The starting design is an antibody Fv that sits on a putative acetyltransferase from Bdellovibrio, with loops from both chains gathered around a helical stretch and the strands and loops beside it.

Target sequence: MKVENRLNDKFVLAIPGAGEGVLSYRRGRNNALDLYSTVVPEAARGQNLGDKLVRAALDFAKQEGVKVIPTCPYVAHWFSKHPEESGMLL

Starting design: VH: EVQLVQSGAEVKKPGESLKISCKGSGYISTDDFIGWVRQMPGKGLEWMGMIIPLISYTRYSPSFQGQVTISADKSITTAYLQWSSLKASDTAMYYCARYSLTDEGQTVDPWGQGTLVTVSS VL: DIVMTQTPLSSPVTLGQPASISCRSSQSLLDEYGNDSLSWLQQRPGQPPRLLIYKASSRASGVPDRFSGSGAGTDFTLKISRVEAEDVGVYYCMQLEFIPFTFGGGTKVEIK

Predicted starting complex, target first:
Amino acid sequence: MKVENRLNDKFVLAIPGAGEGVLSYRRGRNNALDLYSTVVPEAARGQNLGDKLVRAALDFAKQEGVKVIPTCPYVAHWFSKHPEESGMLL
Amino acid sequence: EVQLVQSGAEVKKPGESLKISCKGSGYISTDDFIGWVRQMPGKGLEWMGMIIPLISYTRYSPSFQGQVTISADKSITTAYLQWSSLKASDTAMYYCARYSLTDEGQTVDPWGQGTLVTVSS
Amino acid sequence: DIVMTQTPLSSPVTLGQPASISCRSSQSLLDEYGNDSLSWLQQRPGQPPRLLIYKASSRASGVPDRFSGSGAGTDFTLKISRVEAEDVGVYYCMQLEFIPFTFGGGTKVEIK
């Protein structure tokens, strides 16, 4: 399934029969993506939805030439496990 | 078992610089963040900010942004809290703590023993 | 920033009797794994804070079972089933769901 970007609101990944993963965002300083909330439905946990959501947010930020702010602790933890992407942090 | 050992008490004058340390016994992993907490005399706990040592990324509470610098050494075993110019209002106990932010839950332990900083003329 | 409101400010308790401390957050603390990202800390006089409870209800290693946490979302409770002299100190709730992390104002437990 493909992550949908609802502009200036959230990234959404729907899993048939299992609900939606959501990564909510807003614009912060320097027009960065402030990634402030991650929600993954219980039925879809273990399917790596959080990773897909963060990667979609990063692809969008790269496309726009902006950085990200990991206000959500899940996102901050994601960067600790993916230091190769740390250049994207504001 | 991880322990956090902080540098010793400091007595300073206003305008002086200071850098205090928090050293982990054992290896600080990529899953560990180190945070700093202020406790002014007779007051509660205030979160100052944190560092992800592996990538040298810091977040600050808005109240402390621009007031202090949080850093870590390149071995990622020691975190630092630093003032370029101390004020009398910086007199407080300062704690470091390890944050584990995993899918098994979020914890804040262990805590360092504290570093008392006294700033007076 | 998430505001954490603790009550009471002071809890004088007869030795051997229960104590109950309330913590309310300005937003839900439910995380992406379905856990409530709320910790309870104990600070005995002259000591650093110590983790008692994480995930609202899980006891940290070495914490006696007379300490229990409950609640979900925005309302949380720490209970001490039988207060002992060593339980004197200040108790803080702390939210770990949103950066910047924030503490409650503290509750002083003392023997009356």
């Amino acid at each position: 399934m493909k992550v949908e970007n609802r502009l200036n609101d959230k990234f959404v990944l729907a899993i048939p029969g299992a609900g939606e993963g959501v990564l909510s965002y807003r614009r912060g300083r320097n027009n960065a993506l402030d990634l402030y909330s991650t929600v993954v439905p219980e039925a879809a946990r273990g399917q790596n939805l959080g990773d897909k959501l963060v990667r979609a947010a990063l692809d969008f930020a790269k496309q726009e030439g902006v950085k990200v702010i990991p206000t959500c602790p899940y996102v901050a933890h994601w960067f600790s496990k993916h230091p190769e992407e740390s250049g994207m942090l504001l | 078992e991880v322990q956090l050992v902080q540098s010793g008490a400091e007595v300073k004058k206003p305008g002086e610089s200071l850098k205090i340390s928090c050293k982990g016994s054992g290896y600080i992993s990529t899953d560990d963040f180190i945070g700093w907490v202020r406790q002014m005399p007779g007051k509660g706990l205030e979160w100052m900010g944190m560092i992800i040592p592996l990538i040298s990324y810091t977040r600050y509470s808005p109240s402390f942004q621009g007031q202090v610098t949080i850093s870590a050494d390149k071995s990622i075993t020691t975190a630092y809290l630093q003032w370029s110019s101390l004020k009398a209002s910086d007199t407080a106990m300062y704690y470091c703590a390890r944050y584990s932010l995993t899918d098994e839950g979020q914890t804040v332990d262990p805590w360092g023993q504290g570093t008392l900083v006294t700033v007076s003329s | 920033d998430i505001v954490m409101t603790q009550t009471p400010l002071s809890s004088p308790v007869t030795l051997g009797q229960p104590a109950s401390i309330s913590c309310r957050s300005s937003q839900s603390l439910l995380d992406e794994y379905g856990n409530d990202s709320l910790s309870w800390l104990q600070q005995r006089p002259g000591q650093p804070p110590r983790l008692l409870i994480y995930k609202a209800s899980s006891r940290a290693s070495g914490v006696p079972d007379r300490f229990s946490g409950s609640g979900a979302g925005t309302d949380f409770t720490l209970k001490i089933s039988r207060v002992e002299a060593e339980d004197v100190g200040v108790y803080y709730c702390m939210q770990l769901e949103f950066i910047p992390f924030t503490f409650g104002g503290g509750t002083k437990v003392e023997i009356k």

All structures and effects described here are computed predictions, and none has been tested by experiment. Binder residues carry H: for the heavy chain or L: for the light chain, while target residues have no prefix. Numbering runs sequentially along each chain.

In CDR-H1, the H:T30 backbone hydrogen-bonds to S80, and H:D31 to H77. H:F33 and H:I52 lie against A76 and S80, H:L54 meets P83, and H:I55 covers F79, P83 and S86. Further along CDR-H2, H:Y57 rests on P70 and L89 and hydrogen-bonds to the L90 backbone, while H:R59 bonds to the P70 backbone. CDR-H3 reaches H77 through the backbone of H:L101.

In CDR-L1, L:E32 and L:Y33 both touch Y74 and make backbone hydrogen bonds to R45, with L:E32 also against T38. In CDR-L3, L:I99 pairs its backbone with that of T71 and joins L:F101 on P73.

The first variant, L:E32D, comes out behind the starting design in the prediction. Aspartate keeps the charge but is a methylene shorter, so it may reach T38 and Y74 less well than glutamate. The variant has no reliable pose, which leaves this explanation tentative.

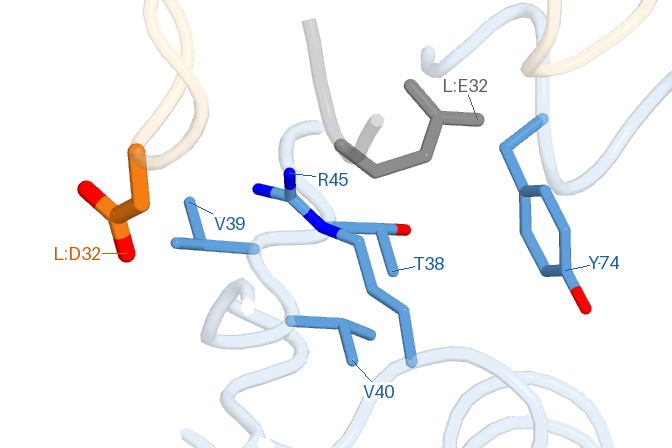
L:E32D is laid onto the earlier pose near T38, V39, V40, R45 and Y74, with the old side chain gray, the new one orange and target residues blue. Only one of the repeated predictions is pictured each time, with dashes for its possible hydrogen bonds; the discussion ignores those that don't recur across predictions.

With H:Y57I, computed binding goes down from the start. Isoleucine is hydrophobic but has neither the ring that lies on P70 and L89 nor a polar group to offer the L90 backbone. Either could matter, though the modelled complex is too uncertain to tell.

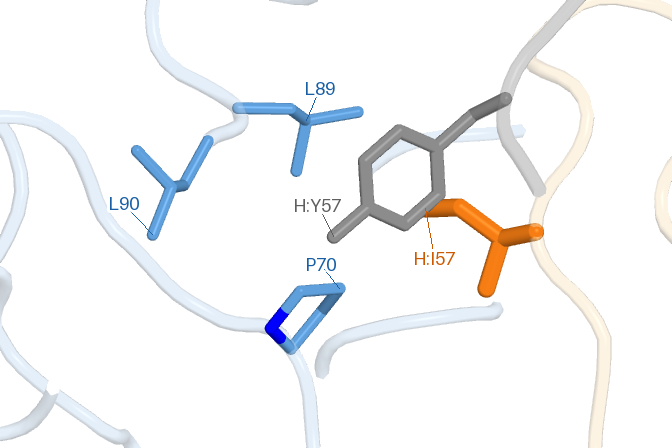
H:Y57I is shown with P70, L89 and L90.

H:Y57L is also expected to be a weaker binder than the start. Leucine branches further from the backbone than isoleucine, yet again no dependable pose emerges. Together these variants suggest that greasy character alone cannot replace the tyrosine.

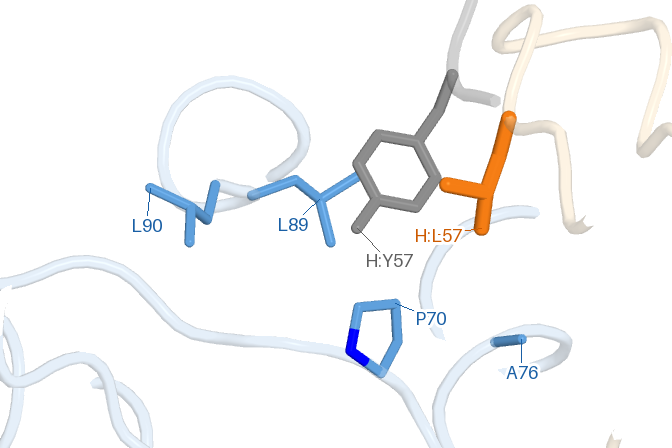
H:Y57L appears beside P70, A76, L89 and L90.

For H:Y57W, the predicted effect on the starting design is negative. Tryptophan offers an aromatic surface and a hydrogen-bond donor, as tyrosine does, but in a larger shape. Its placement is unresolved, so contacts cannot explain the result.

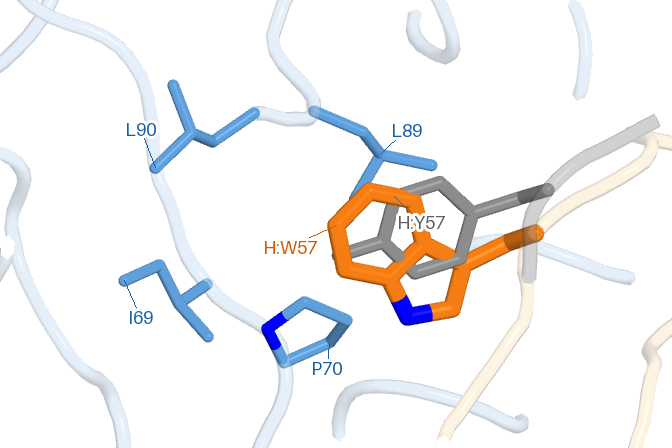
H:Y57W is drawn with I69, P70, L89 and L90.

Combining H:D31L, L:F98Y and L:F101R reduces predicted binding, and the start remains the best design so far. These changes remove the polar group that bonds to H77, add a hydroxyl to a ring that only grazes the target, and put a charge where phenylalanine covers P73. With no trustworthy pose, none can be singled out.

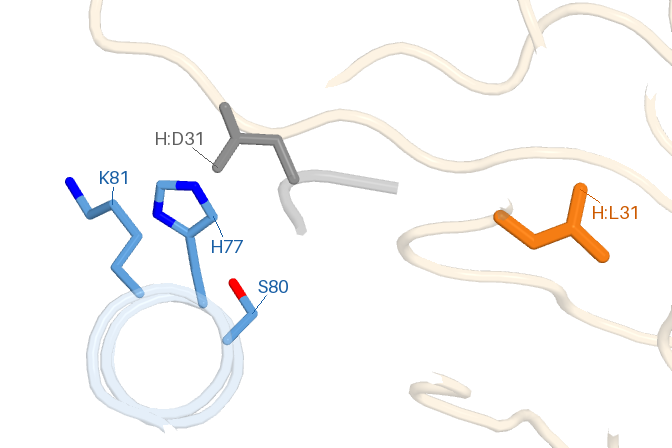
H:D31L is overlaid on the earlier pose, next to H77, S80 and K81.

With L:F98Q alone, computed binding goes up sharply. The phenylalanine only brushes Y36, T71 and P73, whereas glutamine settles against T71. A slimmer, flexible, polar side chain may suit this threonine in a target loop better than a rigid ring does. Elsewhere, H:L101 gains packing against H77, while the H:D31 bond to H77 and the L:Y33 contact with Y74 drop out. This variant becomes the best design so far.

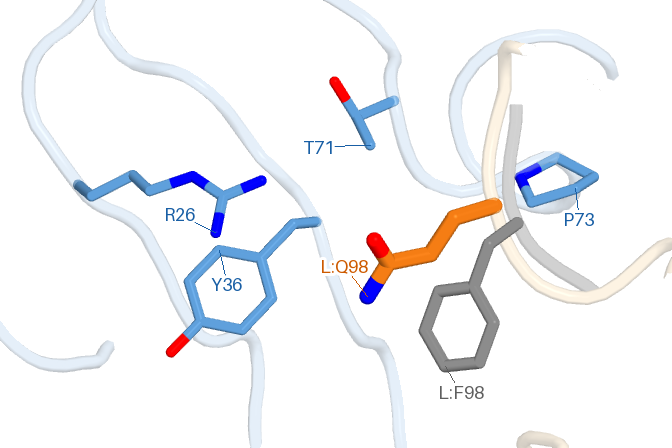
L:F98Q is shown among R26, Y36, T71 and P73.

On that background, H:I55S, L:E32L and L:L96I together come out behind in the prediction and are not kept. Serine gives up isoleucine's hold on F79, P83 and S86, and the H:Y57 bond to L90 disappears. L:L32 still lies against T38 and Y74 and pairs its backbone with T38 and V40, while position L:96 skims P73 before and after. The lost hydrophobic cover at H:55 is a plausible cause, but it is not isolated.

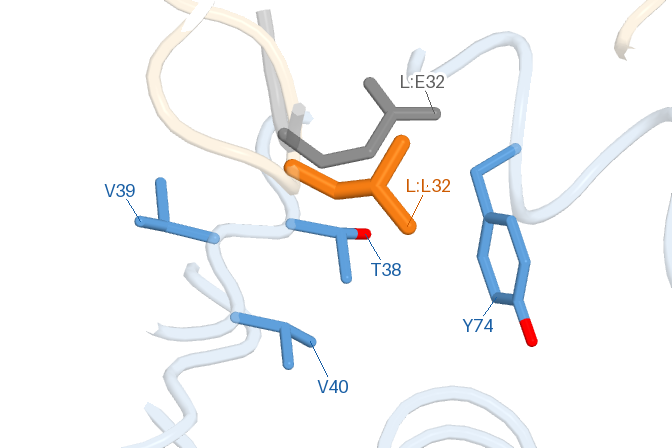
L:E32L appears with T38, V39, V40 and Y74.

Adding L:E97A to the L:F98Q design improves predicted binding. Glutamate makes only glancing contact with T71 and P73, and alanine is similarly marginal there and at C72. The clearer differences lie elsewhere: H:Q106 now meets P73, and L:E32 gains a backbone-to-backbone hydrogen bond with V40. Removing a charge with no evident partner may let the surrounding loops sit closer. The change is carried forward.

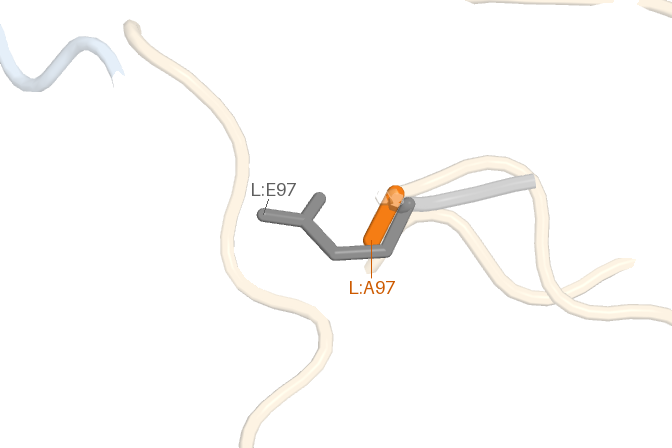
L:E97A is shown with no target residue close enough to be drawn.

The variant with H:I55Y, H:Y57I and L:E32M is expected to be a much weaker binder than the best design so far. The pose shifts. H:Y55 lies on A76 and L89 instead of the patch around F79, and H:I57 keeps P70 but loses L89 and L90. L:M32 retains T38 and Y74 while its backbone bonds move from T38 and V40 to L49 and G50. Contacts also rearrange in CDR-H1, where H:D31 leaves K81 and H:F33 trades H77 for P73. So broad a rearrangement cannot be assigned to one change.

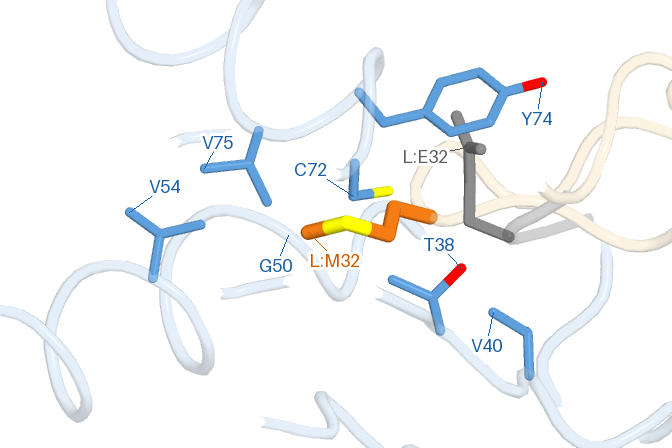
L:E32M is drawn with nearby target residues including T38, V40, G50 and Y74.

With H:L54D, H:Y57H and L:A97G, computed binding goes down steeply. Aspartate loses the leucine's contact with P83 and hardly reaches S80. Histidine stays on P70 and L89 without bonding to L90, and glycine only grazes P73. H:Q106 also leaves P73, and H:D31 leaves K81. A poorly partnered charge and a more flexible CDR-L3 could both be costly, though their effects cannot be separated from that of the histidine.

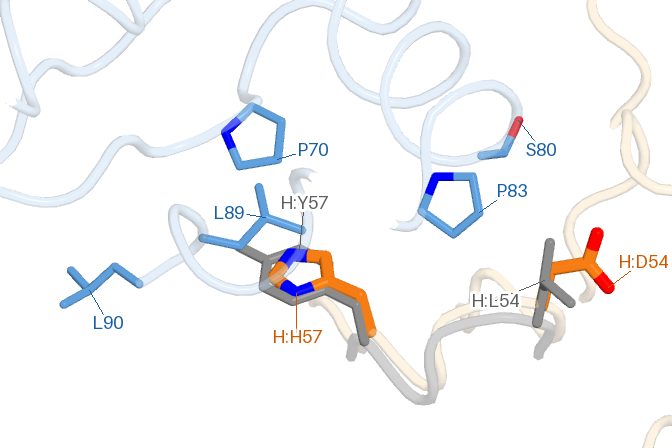
H:Y57H and H:L54D are shown with P70, S80, P83, L89 and L90.

The combination of H:L54V, H:Q106I and L:I99L comes out ahead in the prediction. Valine sits on S80 where leucine touched P83. H:I106 extends the glutamine's contact with P73 to Y74, plausibly a good match of a nonpolar side chain to proline and tyrosine rings. L:L99 keeps its packing and backbone bond at T71 but releases P73.

Around them, H:D31 now bonds to H77 through its side chain instead of its backbone, H:I55 takes over S80 from H:I52, and H:Y57 loses its bond to L90. The credit belongs to the group, and all three changes join L:F98Q and L:E97A in the best design so far.

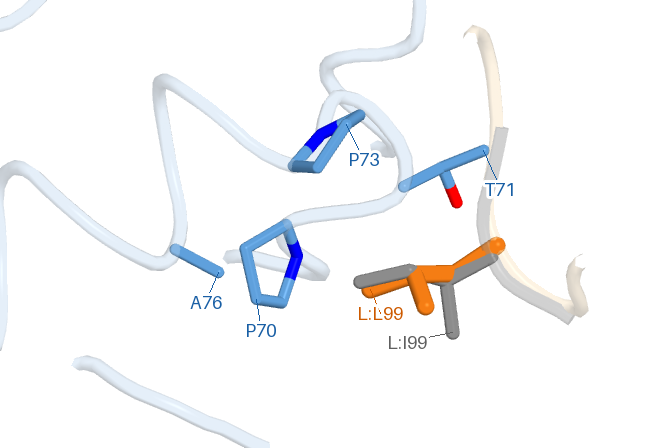
L:I99L appears beside P70, T71, P73 and A76.

Against this new reference, H:F33I has a negative predicted effect. Phenylalanine spans A76 and H77, whereas isoleucine makes no lasting contact, and nearby H:D31 loses H77 as well. Gains elsewhere, including H:I52 on S80 and L:Y33 on R45, do not compensate. The shorter side chain probably cannot reach the helix.

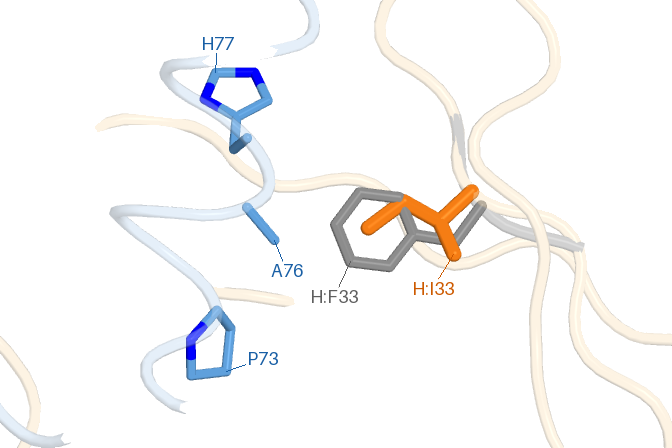
H:F33I is drawn with P73, A76 and H77.

H:D31N leaves predicted binding essentially unchanged. Aspartate hydrogen-bonds to H77 and forms a salt bridge with K81, while neutral asparagine turns to S80 and bonds to its side chain and backbone. One polar arrangement seems to substitute for the other, suggesting that the salt bridge is dispensable. H:D31 stays.

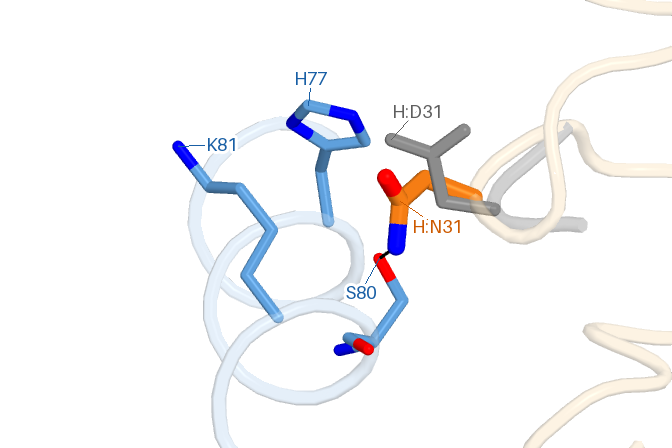
H:D31N is shown next to H77, S80 and K81.

With H:T102S, computed binding stays about level. This CDR-H3 residue bonds to Y74 through its backbone, which serine does too, so the threonine's extra methyl appears to matter little. The design keeps threonine.

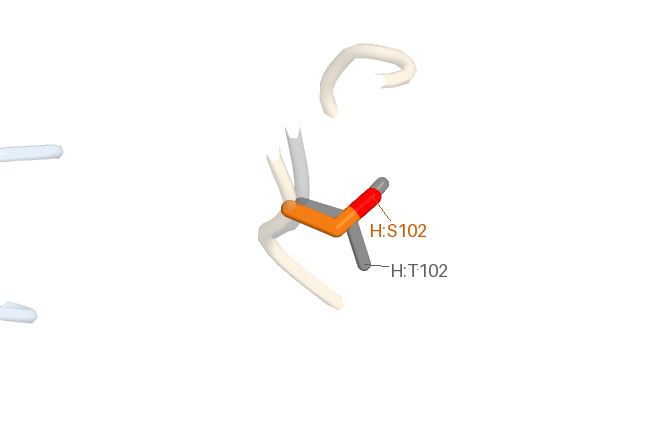
H:T102S appears without any target residue near enough to draw.

L:E32I comes out roughly even with the best design so far in the prediction. Glutamate lies on T38 and makes backbone bonds to T38 and R45. Isoleucine instead bonds to the V40 backbone and nestles against T38, V40 and Y74. The negative charge therefore seems unnecessary, but the exchange brings no advantage and is not adopted.

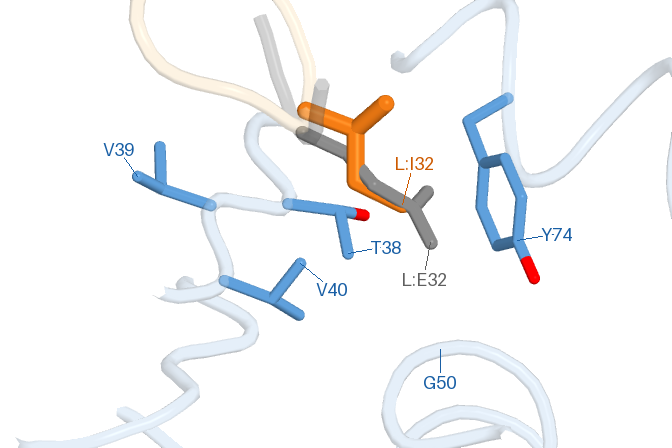
L:E32I is shown among T38, V39, V40, G50 and Y74.

For H:F33L, predicted binding is reduced. Like isoleucine, leucine fails to maintain the ring's contact with A76 and H77. Hydrogen bonds to L90 and V40 return elsewhere, but H:T102 loses its bond to Y74 and H:I106 comes off P73. Both aliphatic replacements point to the value of phenylalanine's reach and flat face.

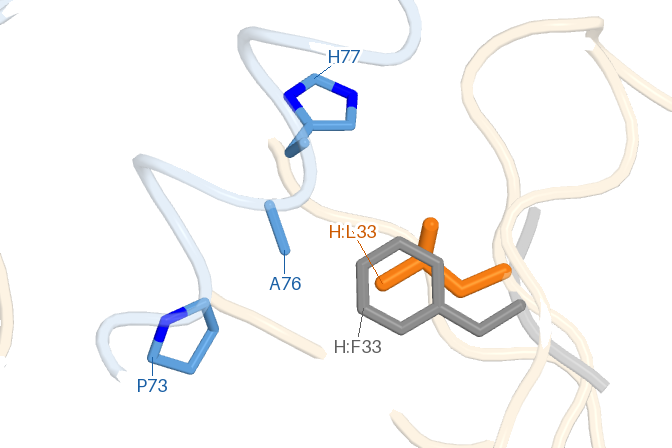
H:F33L appears with P73, A76 and H77.

The predicted effect of H:I55L is about neutral. Leucine still covers F79, S80 and P83, though not S86, and H:Y57 regains its bond to L90. This patch appears to accept either similarly sized aliphatic side chain, and isoleucine is retained.

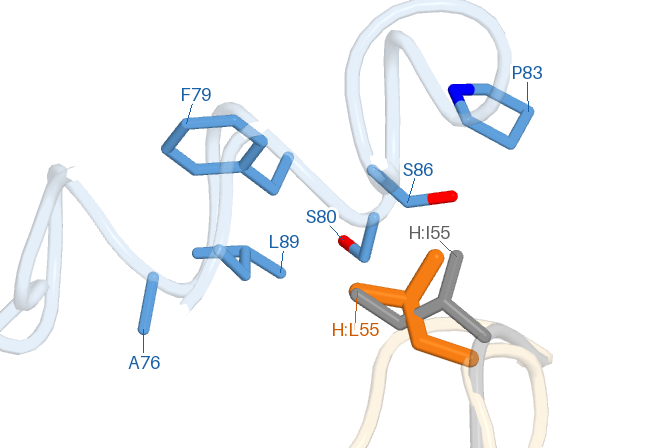
H:I55L is drawn with A76, F79, S80, P83, S86 and L89.

H:Y57W, now made on the best design so far, leaves computed binding about the same. Tryptophan rests on P70 and L89 as tyrosine does and adds a hydrogen bond to the L90 backbone without a net gain, so tyrosine stays. The same change is unfavorable in the starting design, which shows that a substitution's predicted effect can depend on the rest of the binder.

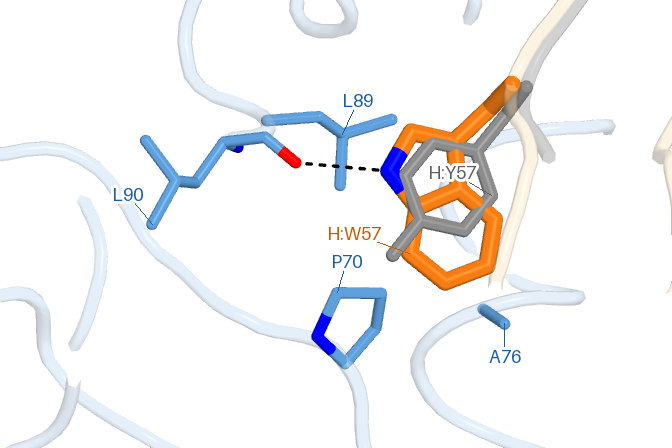
H:Y57W is shown beside P70, A76, L89 and L90.

The best design overall carries H:L54V, H:Q106I, L:E97A, L:F98Q and L:I99L. It is expected to be a much stronger binder than the start, and its interface is modelled with confidence.

Final design: VH: EVQLVQSGAEVKKPGESLKISCKGSGYISTDDFIGWVRQMPGKGLEWMGMIIPVISYTRYSPSFQGQVTISADKSITTAYLQWSSLKASDTAMYYCARYSLTDEGITVDPWGQGTLVTVSS VL: DIVMTQTPLSSPVTLGQPASISCRSSQSLLDEYGNDSLSWLQQRPGQPPRLLIYKASSRASGVPDRFSGSGAGTDFTLKISRVEAEDVGVYYCMQLAQLPFTFGGGTKVEIK

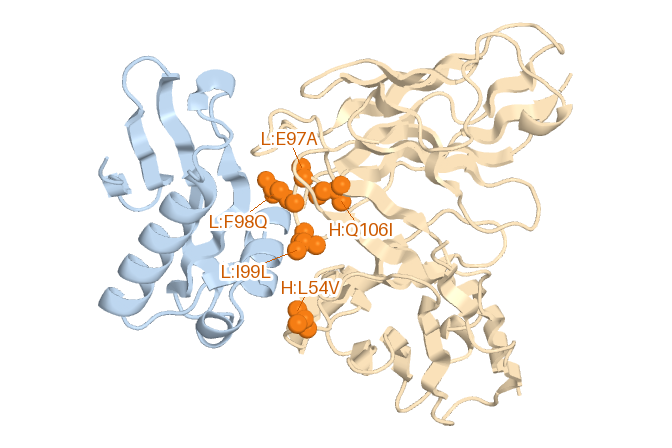
The whole final complex is shown with the target pale blue, the binder pale orange and the side chains that differ from the start as orange spheres.

The predictions favor a binder that covers the target's helical surface with well-fitted nonpolar side chains. That means phenylalanine at H:33 against A76 and H77, and isoleucine or leucine at H:55 over F79, S80 and P83. H:L101, H:I106 and L:F101 gather around P73, although H:I106 is supported only as part of a set with H:V54 and L:L99. Beside the helical surface, P70 and L89 favor a large aromatic residue at H:57, with tyrosine suiting both backgrounds and tryptophan only the later one.

Near T71, the predictions favor glutamine at L:98, which also meets Y36 in the final complex, and a small, uncharged alanine at L:97, alongside the backbone pairing of L:99. Other positions allow some choice: aspartate or asparagine at H:31, threonine or serine at H:102, and glutamate or isoleucine at L:32.

The changes to avoid, by these predictions, are isoleucine or leucine in place of the rings at H:33 and H:57 and, at least in the starting background, aspartate at L:32. Serine or tyrosine at H:55, new charges at H:54 or L:101, and glycine at L:97 also warrant caution, though each appears only in combination with other changes.